# Editing a nanobody against a putative quinol monooxygenase

The target is a putative quinol monooxygenase from Campylobacter concisus, and the sequence used here may be one domain of it. The binder is a nanobody, a single antibody domain that reaches its target mainly through three loops, CDR1 to CDR3.

Target sequence: MFKKLFLLAVLTTFAFGAEAKVSLHELLSTPNNKTLLKQLGREKILSSKSEPGTQAIFFASAKSKPELFYVLEFYEDEAVYKKHISSAHFKKFASSSAEILASKKAIGLKKGLRFLKI

Starting nanobody: QVQLVESGGGSVQAGGSLRLSCAASGNTFRIIFMGWFRQGPGKEREGVASILTESGITYYTDSVKGRFTISQDNAKNTIYLQMNSLKPEDTAMYFCAGAAYDSDSDEPFFGEFYWGRGTQVTVSS

Both chains are numbered sequentially, so the nanobody numbers do not follow an antibody scheme.

The site on the target is mostly β-strand and mostly greasy: Val22, Leu24, Phe58, Phe59, Ala60, Tyr70, Leu72 and Phe74. Basic residues border it, with Lys38 and Arg42 on a helix and Lys63 in a loop. In the starting model, the nanobody's CDR3 lies along the strand residues Phe59 and Ser61, where the backbones of Gly111 and Phe113 form hydrogen bonds. Binder residues Phe33, Leu52 and Tyr59 cover the greasy surface around Phe74, while Phe109 and Phe110 reach the helix.

Structures and effects alike are computed, not measured: each effect comes from comparing a structure prediction model's interface scores for a mutant and its parent. The parent is always the best design so far.

## Ile32Met + Ala99Ser + Gly111Asp

In the parent, the binder's Ile32 (CDR1) and Ala99 (CDR3) both rest against target Phe58. Gly111, also in CDR3, has no side chain and contributes backbone hydrogen bonds to Phe59 and Ser61.

This mutant is predicted to be tolerated, with no real change, and the parent stays. Met32 still covers Phe58, Ser99 makes only slight contact with Phe58 and Ala60, and Asp111 keeps both backbone hydrogen bonds while touching Ala60. The preserved backbone pairing probably explains why so little changes.

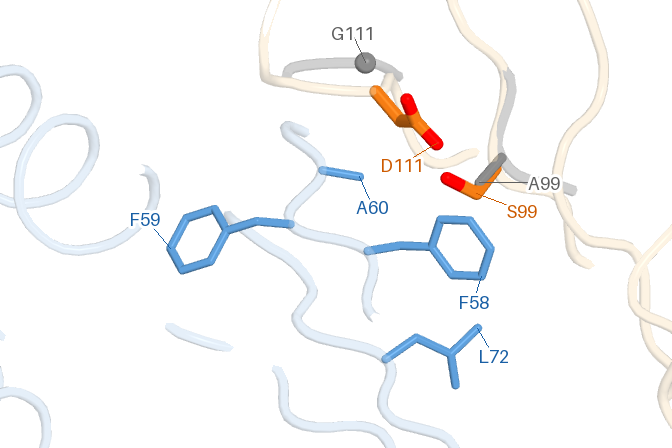
Gly111Asp and Ala99Ser near target residues Phe58, Phe59, Ala60 and Leu72, with the old side chains in gray, the new ones in orange and the target in blue. Throughout, dashed lines are the polar contacts of just the one model drawn; the text follows the consensus of the predictions, so the two can differ.

## Phe33His + Tyr101Gln

Phe33 (CDR1) lies against target Leu72 and Phe74. Tyr101 (CDR3) only grazes Phe58.

The predicted effect is negative, and the parent is kept. His33 still reaches Leu72 and Phe74, but Gln101 loses its touch on the target, and the unedited Phe109 no longer contacts Arg42. A likely reason is that histidine, being more polar than phenylalanine, suits this greasy patch less well, though the two edits cannot be separated.

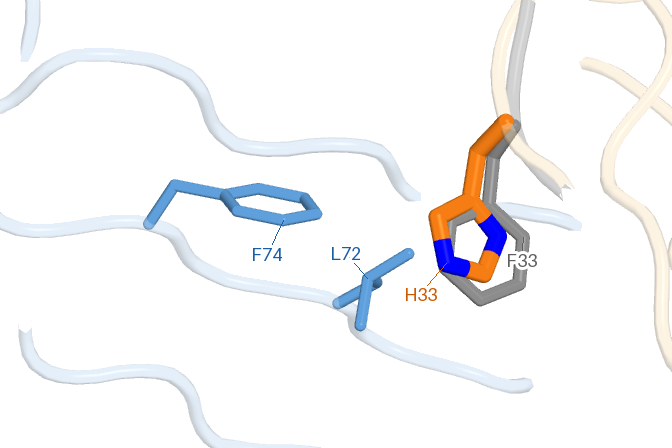
Phe33His near target residues Leu72 and Phe74, with the old binder laid onto the new pose.

## Leu52Tyr + Tyr59Ile + Gly111Tyr

Two of these edits are in CDR2: Leu52 sits on target Phe74, and Tyr59 covers Ala20, Val22 and Phe74. The third returns to Gly111 and its backbone hydrogen bonds.

The mutant is predicted to be strongly damaging, so the parent stands. The model does not settle on a trustworthy placement, so there are no new contacts to interpret. One possible cause is bulk at position 111, where tyrosine is much larger than glycine or the aspartate tolerated earlier.

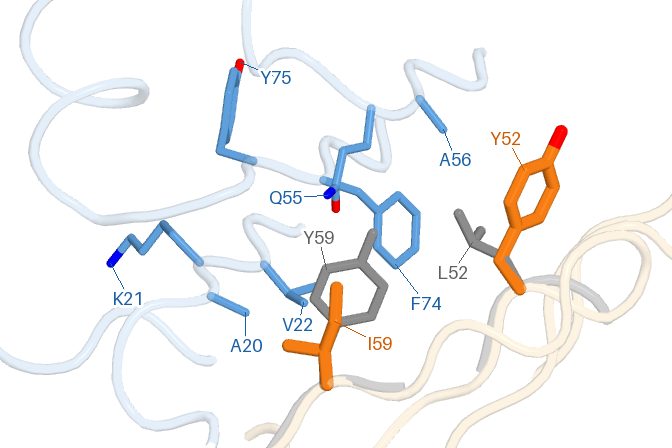
Tyr59Ile and Leu52Tyr near target residues Ala20, Val22, Ala56 and Phe74, with the variant laid onto the earlier design's pose.

## Tyr59His + Pro108Leu + Gly111Leu

Tyr59 again covers Ala20, Val22 and Phe74, and Gly111 again supplies backbone hydrogen bonds. Pro108, in CDR3, has no lasting contact with the target.

The modelled interaction gets much weaker, and the parent remains in place. Once more the binder's position is too uncertain to read contacts from. Histidine's smaller, more polar ring may be a poor replacement for tyrosine on a greasy surface, but the other edits could equally be responsible.

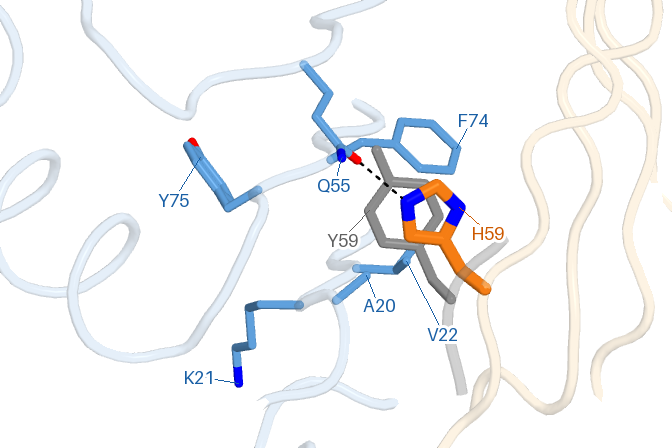
Tyr59His near target residues Ala20, Val22, Gln55 and Phe74.

## Phe110Glu + Gly111Ala + Phe113Leu

All three edits fall in CDR3. Phe110 lies against target Lys38, Arg42 and Phe59. Gly111 pairs through its backbone with Phe59 and Ser61. Phe113 fills the space beside Leu24, Tyr70 and Leu72, and its backbone also bonds to Ser61.

This mutant is predicted to bind more weakly, and the parent is retained. Glu110 gains a salt bridge to Lys38 but gives up Arg42 and Phe59. Ala111 loses its backbone hydrogen bonds, and Leu113 keeps only Tyr70 and the bond to Ser61. The new charge pair probably does not repay the lost greasy contact and backbone pairing.

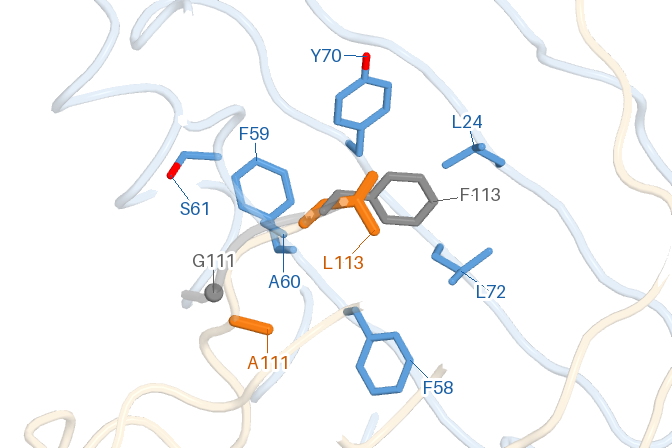
Phe113Leu and Gly111Ala near target residues Leu24, Phe59, Ser61, Tyr70 and Leu72.

## Glu54Asp + Ser103Thr + Glu107Asp

None of these three residues, Glu54 in CDR2 or Ser103 and Glu107 in CDR3, has a steady contact with the target in the parent.

The predicted effect is positive, and this mutant becomes the new parent. Asp107 now forms a salt bridge with target Arg42, while Asp54 and Thr103 still touch nothing. The opposite charges at Asp107 and Arg42 offer the most natural explanation, although the edits were not tested separately.

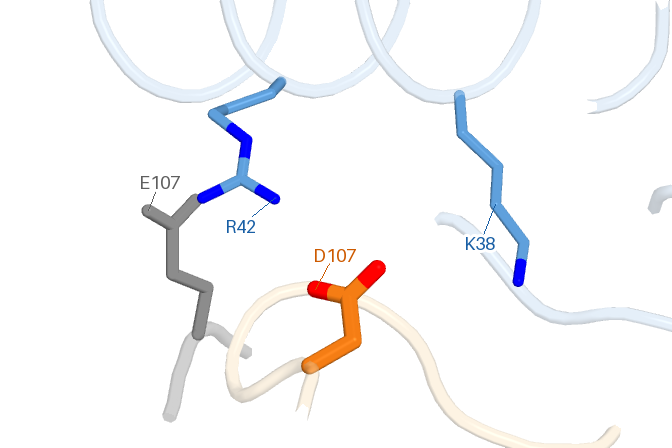
Glu107Asp near target residues Lys38 and Arg42, with the old binder laid onto the new pose.

## Phe33Asp + Tyr59Glu + Glu112Ser

Phe33 still covers Leu72 and Phe74. In the new parent, Tyr59 touches Ala20, Val22, Phe74 and Arg114 and has a hydrogen bond to Gln55. Glu112, in CDR3, lightly brushes Ala60, Ser61 and Lys63.

The mutant is predicted to be severely damaging and is set aside. No dependable pose emerges. Two of the edits put negative charge where aromatic rings had covered greasy target residues, which is a plausible reason for the collapse.

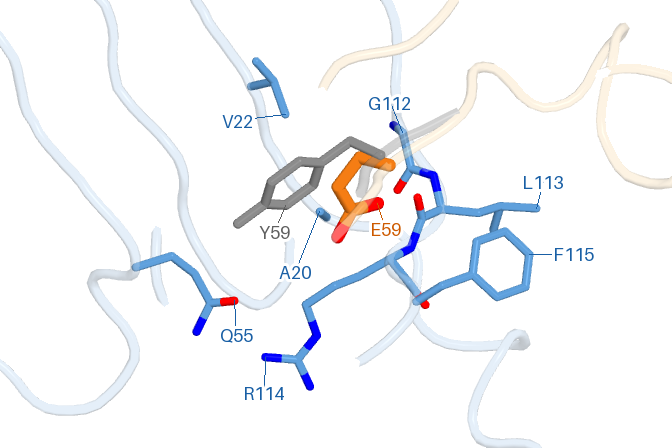
Tyr59Glu near target residues Ala20, Val22, Gln55, Arg114 and Phe115, with the variant laid onto the earlier design's pose.

## Phe109Gly + Phe113Leu

Phe109 (CDR3) rests on the target helix at Arg42, Ile45 and Leu46. Phe113 touches Leu24 and Tyr70 and keeps its backbone bond to Ser61.

This pair is predicted to bind far more weakly, and the parent is unchanged. The modelled placement cannot be relied on. Glycine has no side chain to cover the helix, which may account for much of the loss, but Phe113Leu may also contribute.

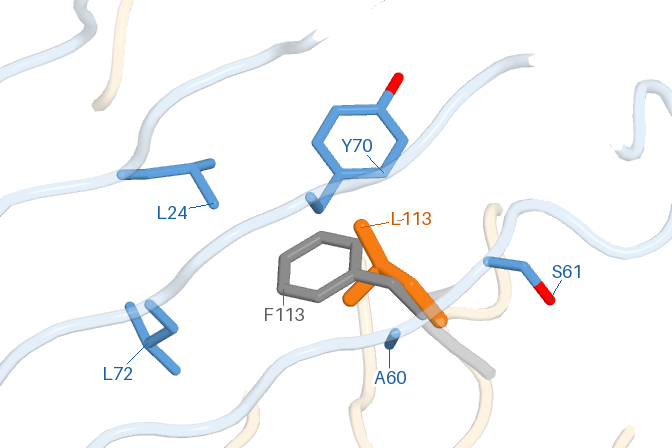
Phe113Leu near target residues Leu24, Ser61, Tyr70 and Leu72.

## Ala99Val + Phe110Thr + Glu112Asp

Ala99 has no steady contact in this parent. Phe110 spreads over Lys38, Gly41, Arg42 and Phe59, and Glu112 only skims Ala60, Ser61 and Lys63.

The combination is predicted to be advantageous, and it is carried forward. Asp112 gains a salt bridge to Lys63 and a hydrogen bond to Ser61. Val99 lightly meets Phe58 and Ala60. Thr110 covers less than phenylalanine did, keeping Lys38 and adding Ala60, while the unedited Asp107 now also pairs with Lys38. The added charge pairing with target lysines is the likeliest source of the gain.

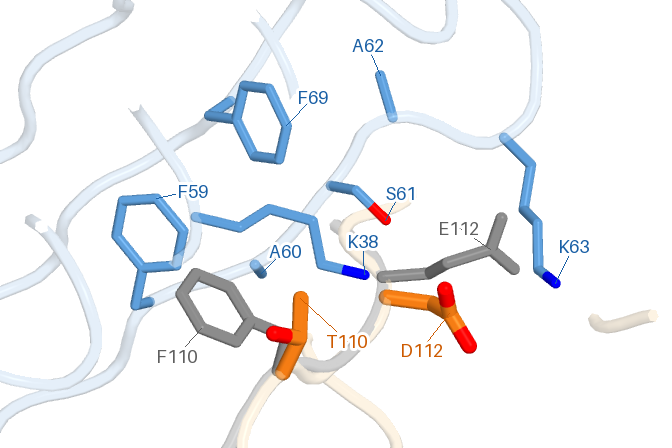
Phe110Thr and Glu112Asp near target residues Lys38, Phe59, Ser61 and Lys63.

## Ser50Pro + Tyr59Phe + Thr110Asn

Ser50 (CDR2) just reaches Phe74. Tyr59 covers Ala20, Val22 and Phe74 and has a hydrogen bond to Gln55. Thr110 sits against Lys38 and Ala60.

The modelled interaction is essentially unchanged, so the parent stays. Pro50 settles more firmly on Phe74. Phe59 loses the bond to Gln55 but keeps its greasy contacts and adds Phe115. Asn110 has only a weak hold on Lys38 and Phe59, and Gly111 loses its backbone bond to Phe59. Retaining an aromatic ring at position 59 may help to offset these losses.

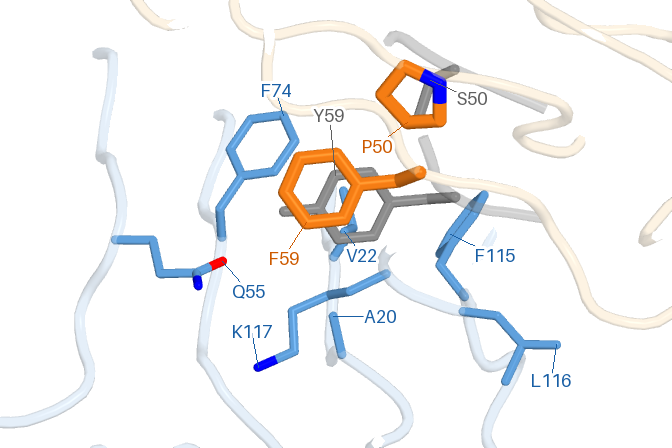
Tyr59Phe and Ser50Pro near target residues Ala20, Val22, Gln55, Phe74 and Phe115.

## Phe109Trp + Thr110Leu

These neighbours in CDR3 both face the helix side of the site. In the parent, Phe109 touches Arg42, and Thr110 touches Lys38 and Ala60.

The mutant is predicted to bind more tightly and becomes the parent. Trp109 extends across Lys38, Gly41, Arg42 and Phe59, while Leu110 covers Lys38, Phe59 and Ala60. The larger aromatic and the greasier neighbour probably bury more of the target together; this mutant alone cannot divide the credit.

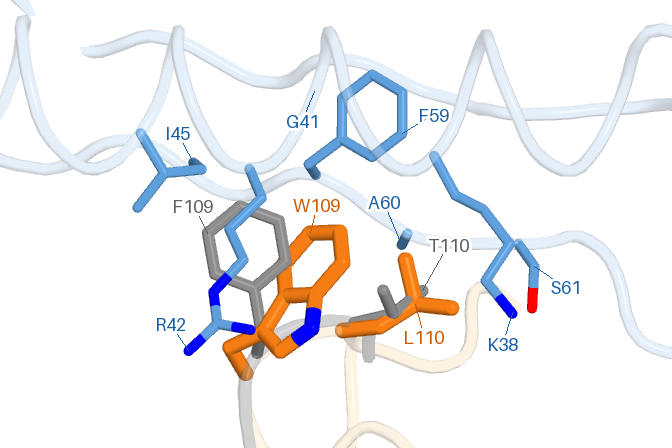
Phe109Trp and Thr110Leu near target residues Lys38, Gly41, Arg42, Phe59 and Ala60.

## Phe33Leu + Leu52Ile + Leu110Gly

Phe33 now covers Phe58, Leu72 and Phe74. Leu52 touches Ala56, Phe58 and Phe74, and Leu110 rests on Lys38, Phe59 and Ala60.

The predicted effect is strongly negative, and the parent holds. The binding pose shifts. Leu33 keeps the same target neighbours, but Ile52 retains only Phe58 and Gly110 barely meets Phe59. Gly111 also loses its backbone bond to Phe59. Removing the side chain at position 110 is a likely contributor.

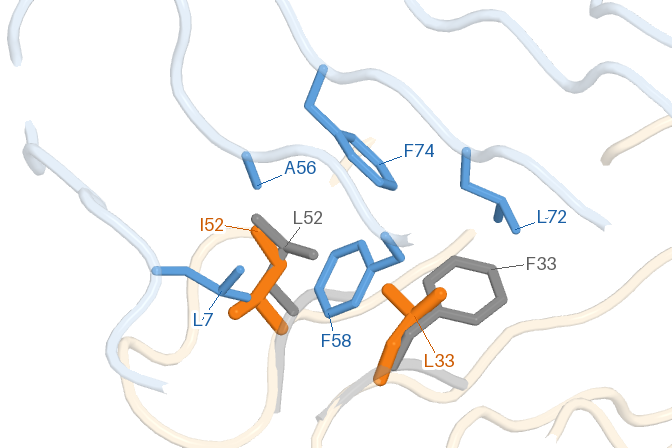
Phe33Leu and Leu52Ile near target residues Ala56, Phe58, Leu72 and Phe74.

## Val99Leu + Trp109Phe + Leu110Phe

Val99 has light contact with Phe58, Ala60 and Leu72. Trp109 spans Lys38, Gly41, Arg42 and Phe59, and Leu110 covers Lys38, Phe59 and Ala60.

This mutant is predicted to be highly damaging, and the parent is kept. Phe109 retreats to Arg42 alone. Yet Leu99 sits more firmly on Phe58 and Ala60, and Phe110 reaches Lys38, Phe59 and Phe69. The contacts do not fully explain so large a loss.

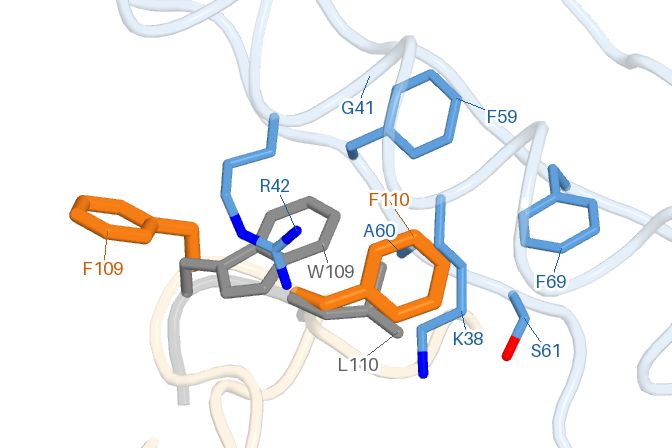
Leu110Phe and Trp109Phe near target residues Lys38, Arg42, Phe59, Ala60 and Phe69.

## Ile51Val + Tyr101Phe + Trp109Phe

Ile51 (CDR2) grazes Ile118, Tyr101 grazes Phe58, and Trp109 has the broad contacts just described.

The outcome is predicted to be neutral, leaving the parent as it was. Val51 and Phe101 lose their slight contacts, and the salt bridge from Asp107 to Lys38 disappears. Phe109, however, lies on Arg42, Ile45 and Leu46, while the unedited Leu110 adds Phe69. These new greasy contacts may compensate for what is lost.

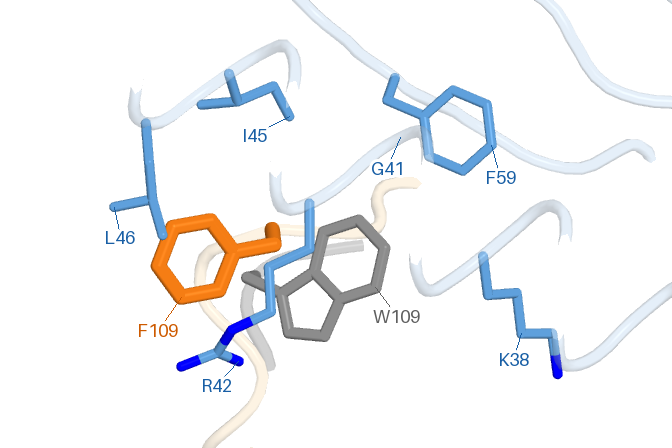
Trp109Phe near target residues Lys38, Arg42, Ile45, Leu46 and Phe59.

## Tyr59Gly + Gly111Ser

Tyr59 covers Ala20, Val22 and Phe74, and Gly111 holds Phe59 and Ser61 through its backbone.

The mutant is predicted to bind much more weakly, so the parent remains. The pose moves, and Gly59 touches nothing. Ser111 keeps its backbone bond to Ser61, while its side chain bonds to the backbone of Phe59. Trp109 leaves Lys38 and Phe59. The loss of the aromatic side chain at position 59 probably exposes greasy target surface.

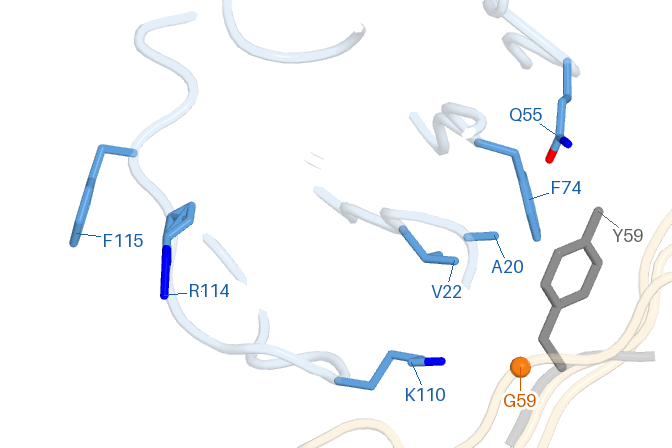
Tyr59Gly near target residues Ala20, Val22, Gln55, Phe74 and Phe115.

## Tyr59Asp + Phe113Leu + Tyr114Ala

Tyr59 has the same greasy neighbours as before. Phe113 contacts Leu24 and Tyr70 and has its backbone bond to Ser61, and Tyr114 (CDR3) lies against Lys63.

The modelled interaction becomes far weaker, and the parent is not replaced. The complex has no well-defined arrangement. A negative charge at position 59, facing Ala20, Val22 and Phe74, is a reasonable suspect, but it is not isolated from the other two edits.

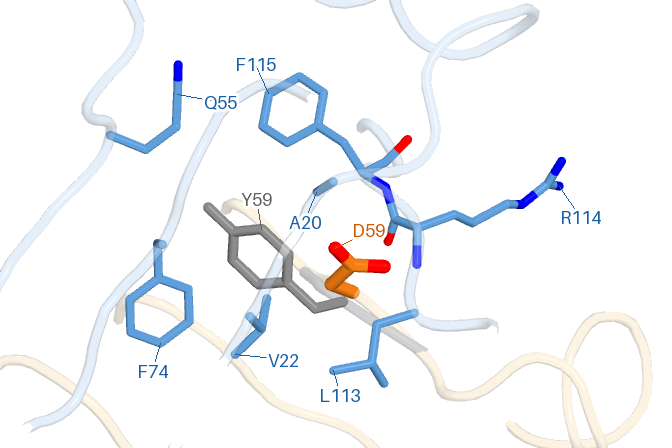
Tyr59Asp near target residues Ala20, Val22, Gln55, Phe74 and Phe115, with the variant laid onto the earlier design's pose.

## Ser50Lys + Asp107Asn + Phe113Tyr

Ser50 slightly touches Phe74, Asp107 has its salt bridge to Lys38, and Phe113 again covers Leu24 and Tyr70 while its backbone holds Ser61.

This mutant is predicted to be profoundly damaging, and the parent stands. The model gives no firm position for the binder. Lys50 adds positive charge, and Asn107 removes negative charge, beside a target site bordered by lysines and arginines; that mismatch may contribute.

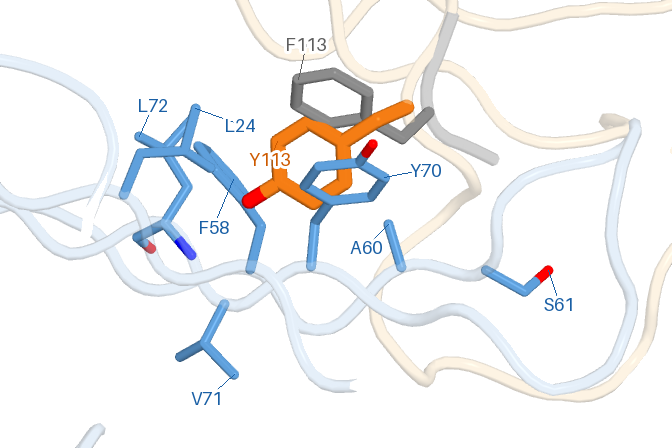
Phe113Tyr near target residues Leu24, Ala60, Ser61, Tyr70 and Leu72, with the variant laid onto the earlier design's pose.

## The final design

The overall best is the parent formed by Phe109Trp + Thr110Leu. It is predicted to bind far more tightly than the starting nanobody, and its modelled interface is confident. Relative to the start it carries Glu54Asp, Ala99Val, Ser103Thr, Glu107Asp, Phe109Trp, Phe110Leu and Glu112Asp.

Final nanobody: QVQLVESGGGSVQAGGSLRLSCAASGNTFRIIFMGWFRQGPGKEREGVASILTDSGITYYTDSVKGRFTISQDNAKNTIYLQMNSLKPEDTAMYFCAGVAYDTDSDDPWLGDFYWGRGTQVTVSS

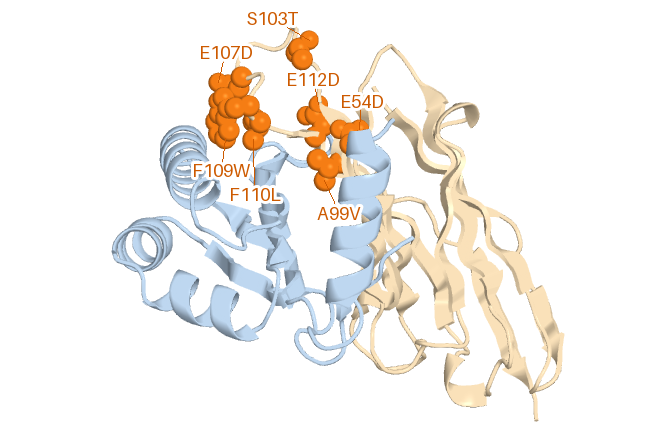
The whole final complex, with the target in pale blue, the binder in pale orange and the side chains that differ from the start as orange spheres.

## What this target wants from a binder

The predictions favor greasy side chains over the strands. At binder position 59, phenylalanine is tolerated in place of tyrosine, whereas every mutant with isoleucine, histidine, glutamate, glycine or aspartate there does much worse. Phe33, Leu52 and Phe113 are also best kept: every mutant that changes one of them loses ground, even with a conservative replacement. All of these edits had company, so the size of each residue's own role is uncertain.

Along Phe59 and Ser61, the predictions favor a CDR3 backbone that can form hydrogen bonds. Gly111 is the safest choice there. Aspartate is tolerated in one combination, while mutants with alanine, serine, leucine or tyrosine all weaken.

Facing the helix, position 109 appears to want an aromatic. Tryptophan arrives with a gain, but a later return to phenylalanine is neutral in one combination, so its advantage is unproven. Because Leu110 is present in that neutral mutant, leucine may account for part of the gain. Glycine at either position accompanies a large loss.

Near Lys38, Arg42 and Lys63, the predictions favor aspartate at positions 107 and 112. The salt bridges are not the whole story: the one from Asp107 can vanish without a predicted penalty, and the final model shows Asp112 touching Lys63 without a clear salt bridge. What to avoid is charge placed over the greasy strands, extra positive charge beside the basic border, and loss of the side chains that cover the site.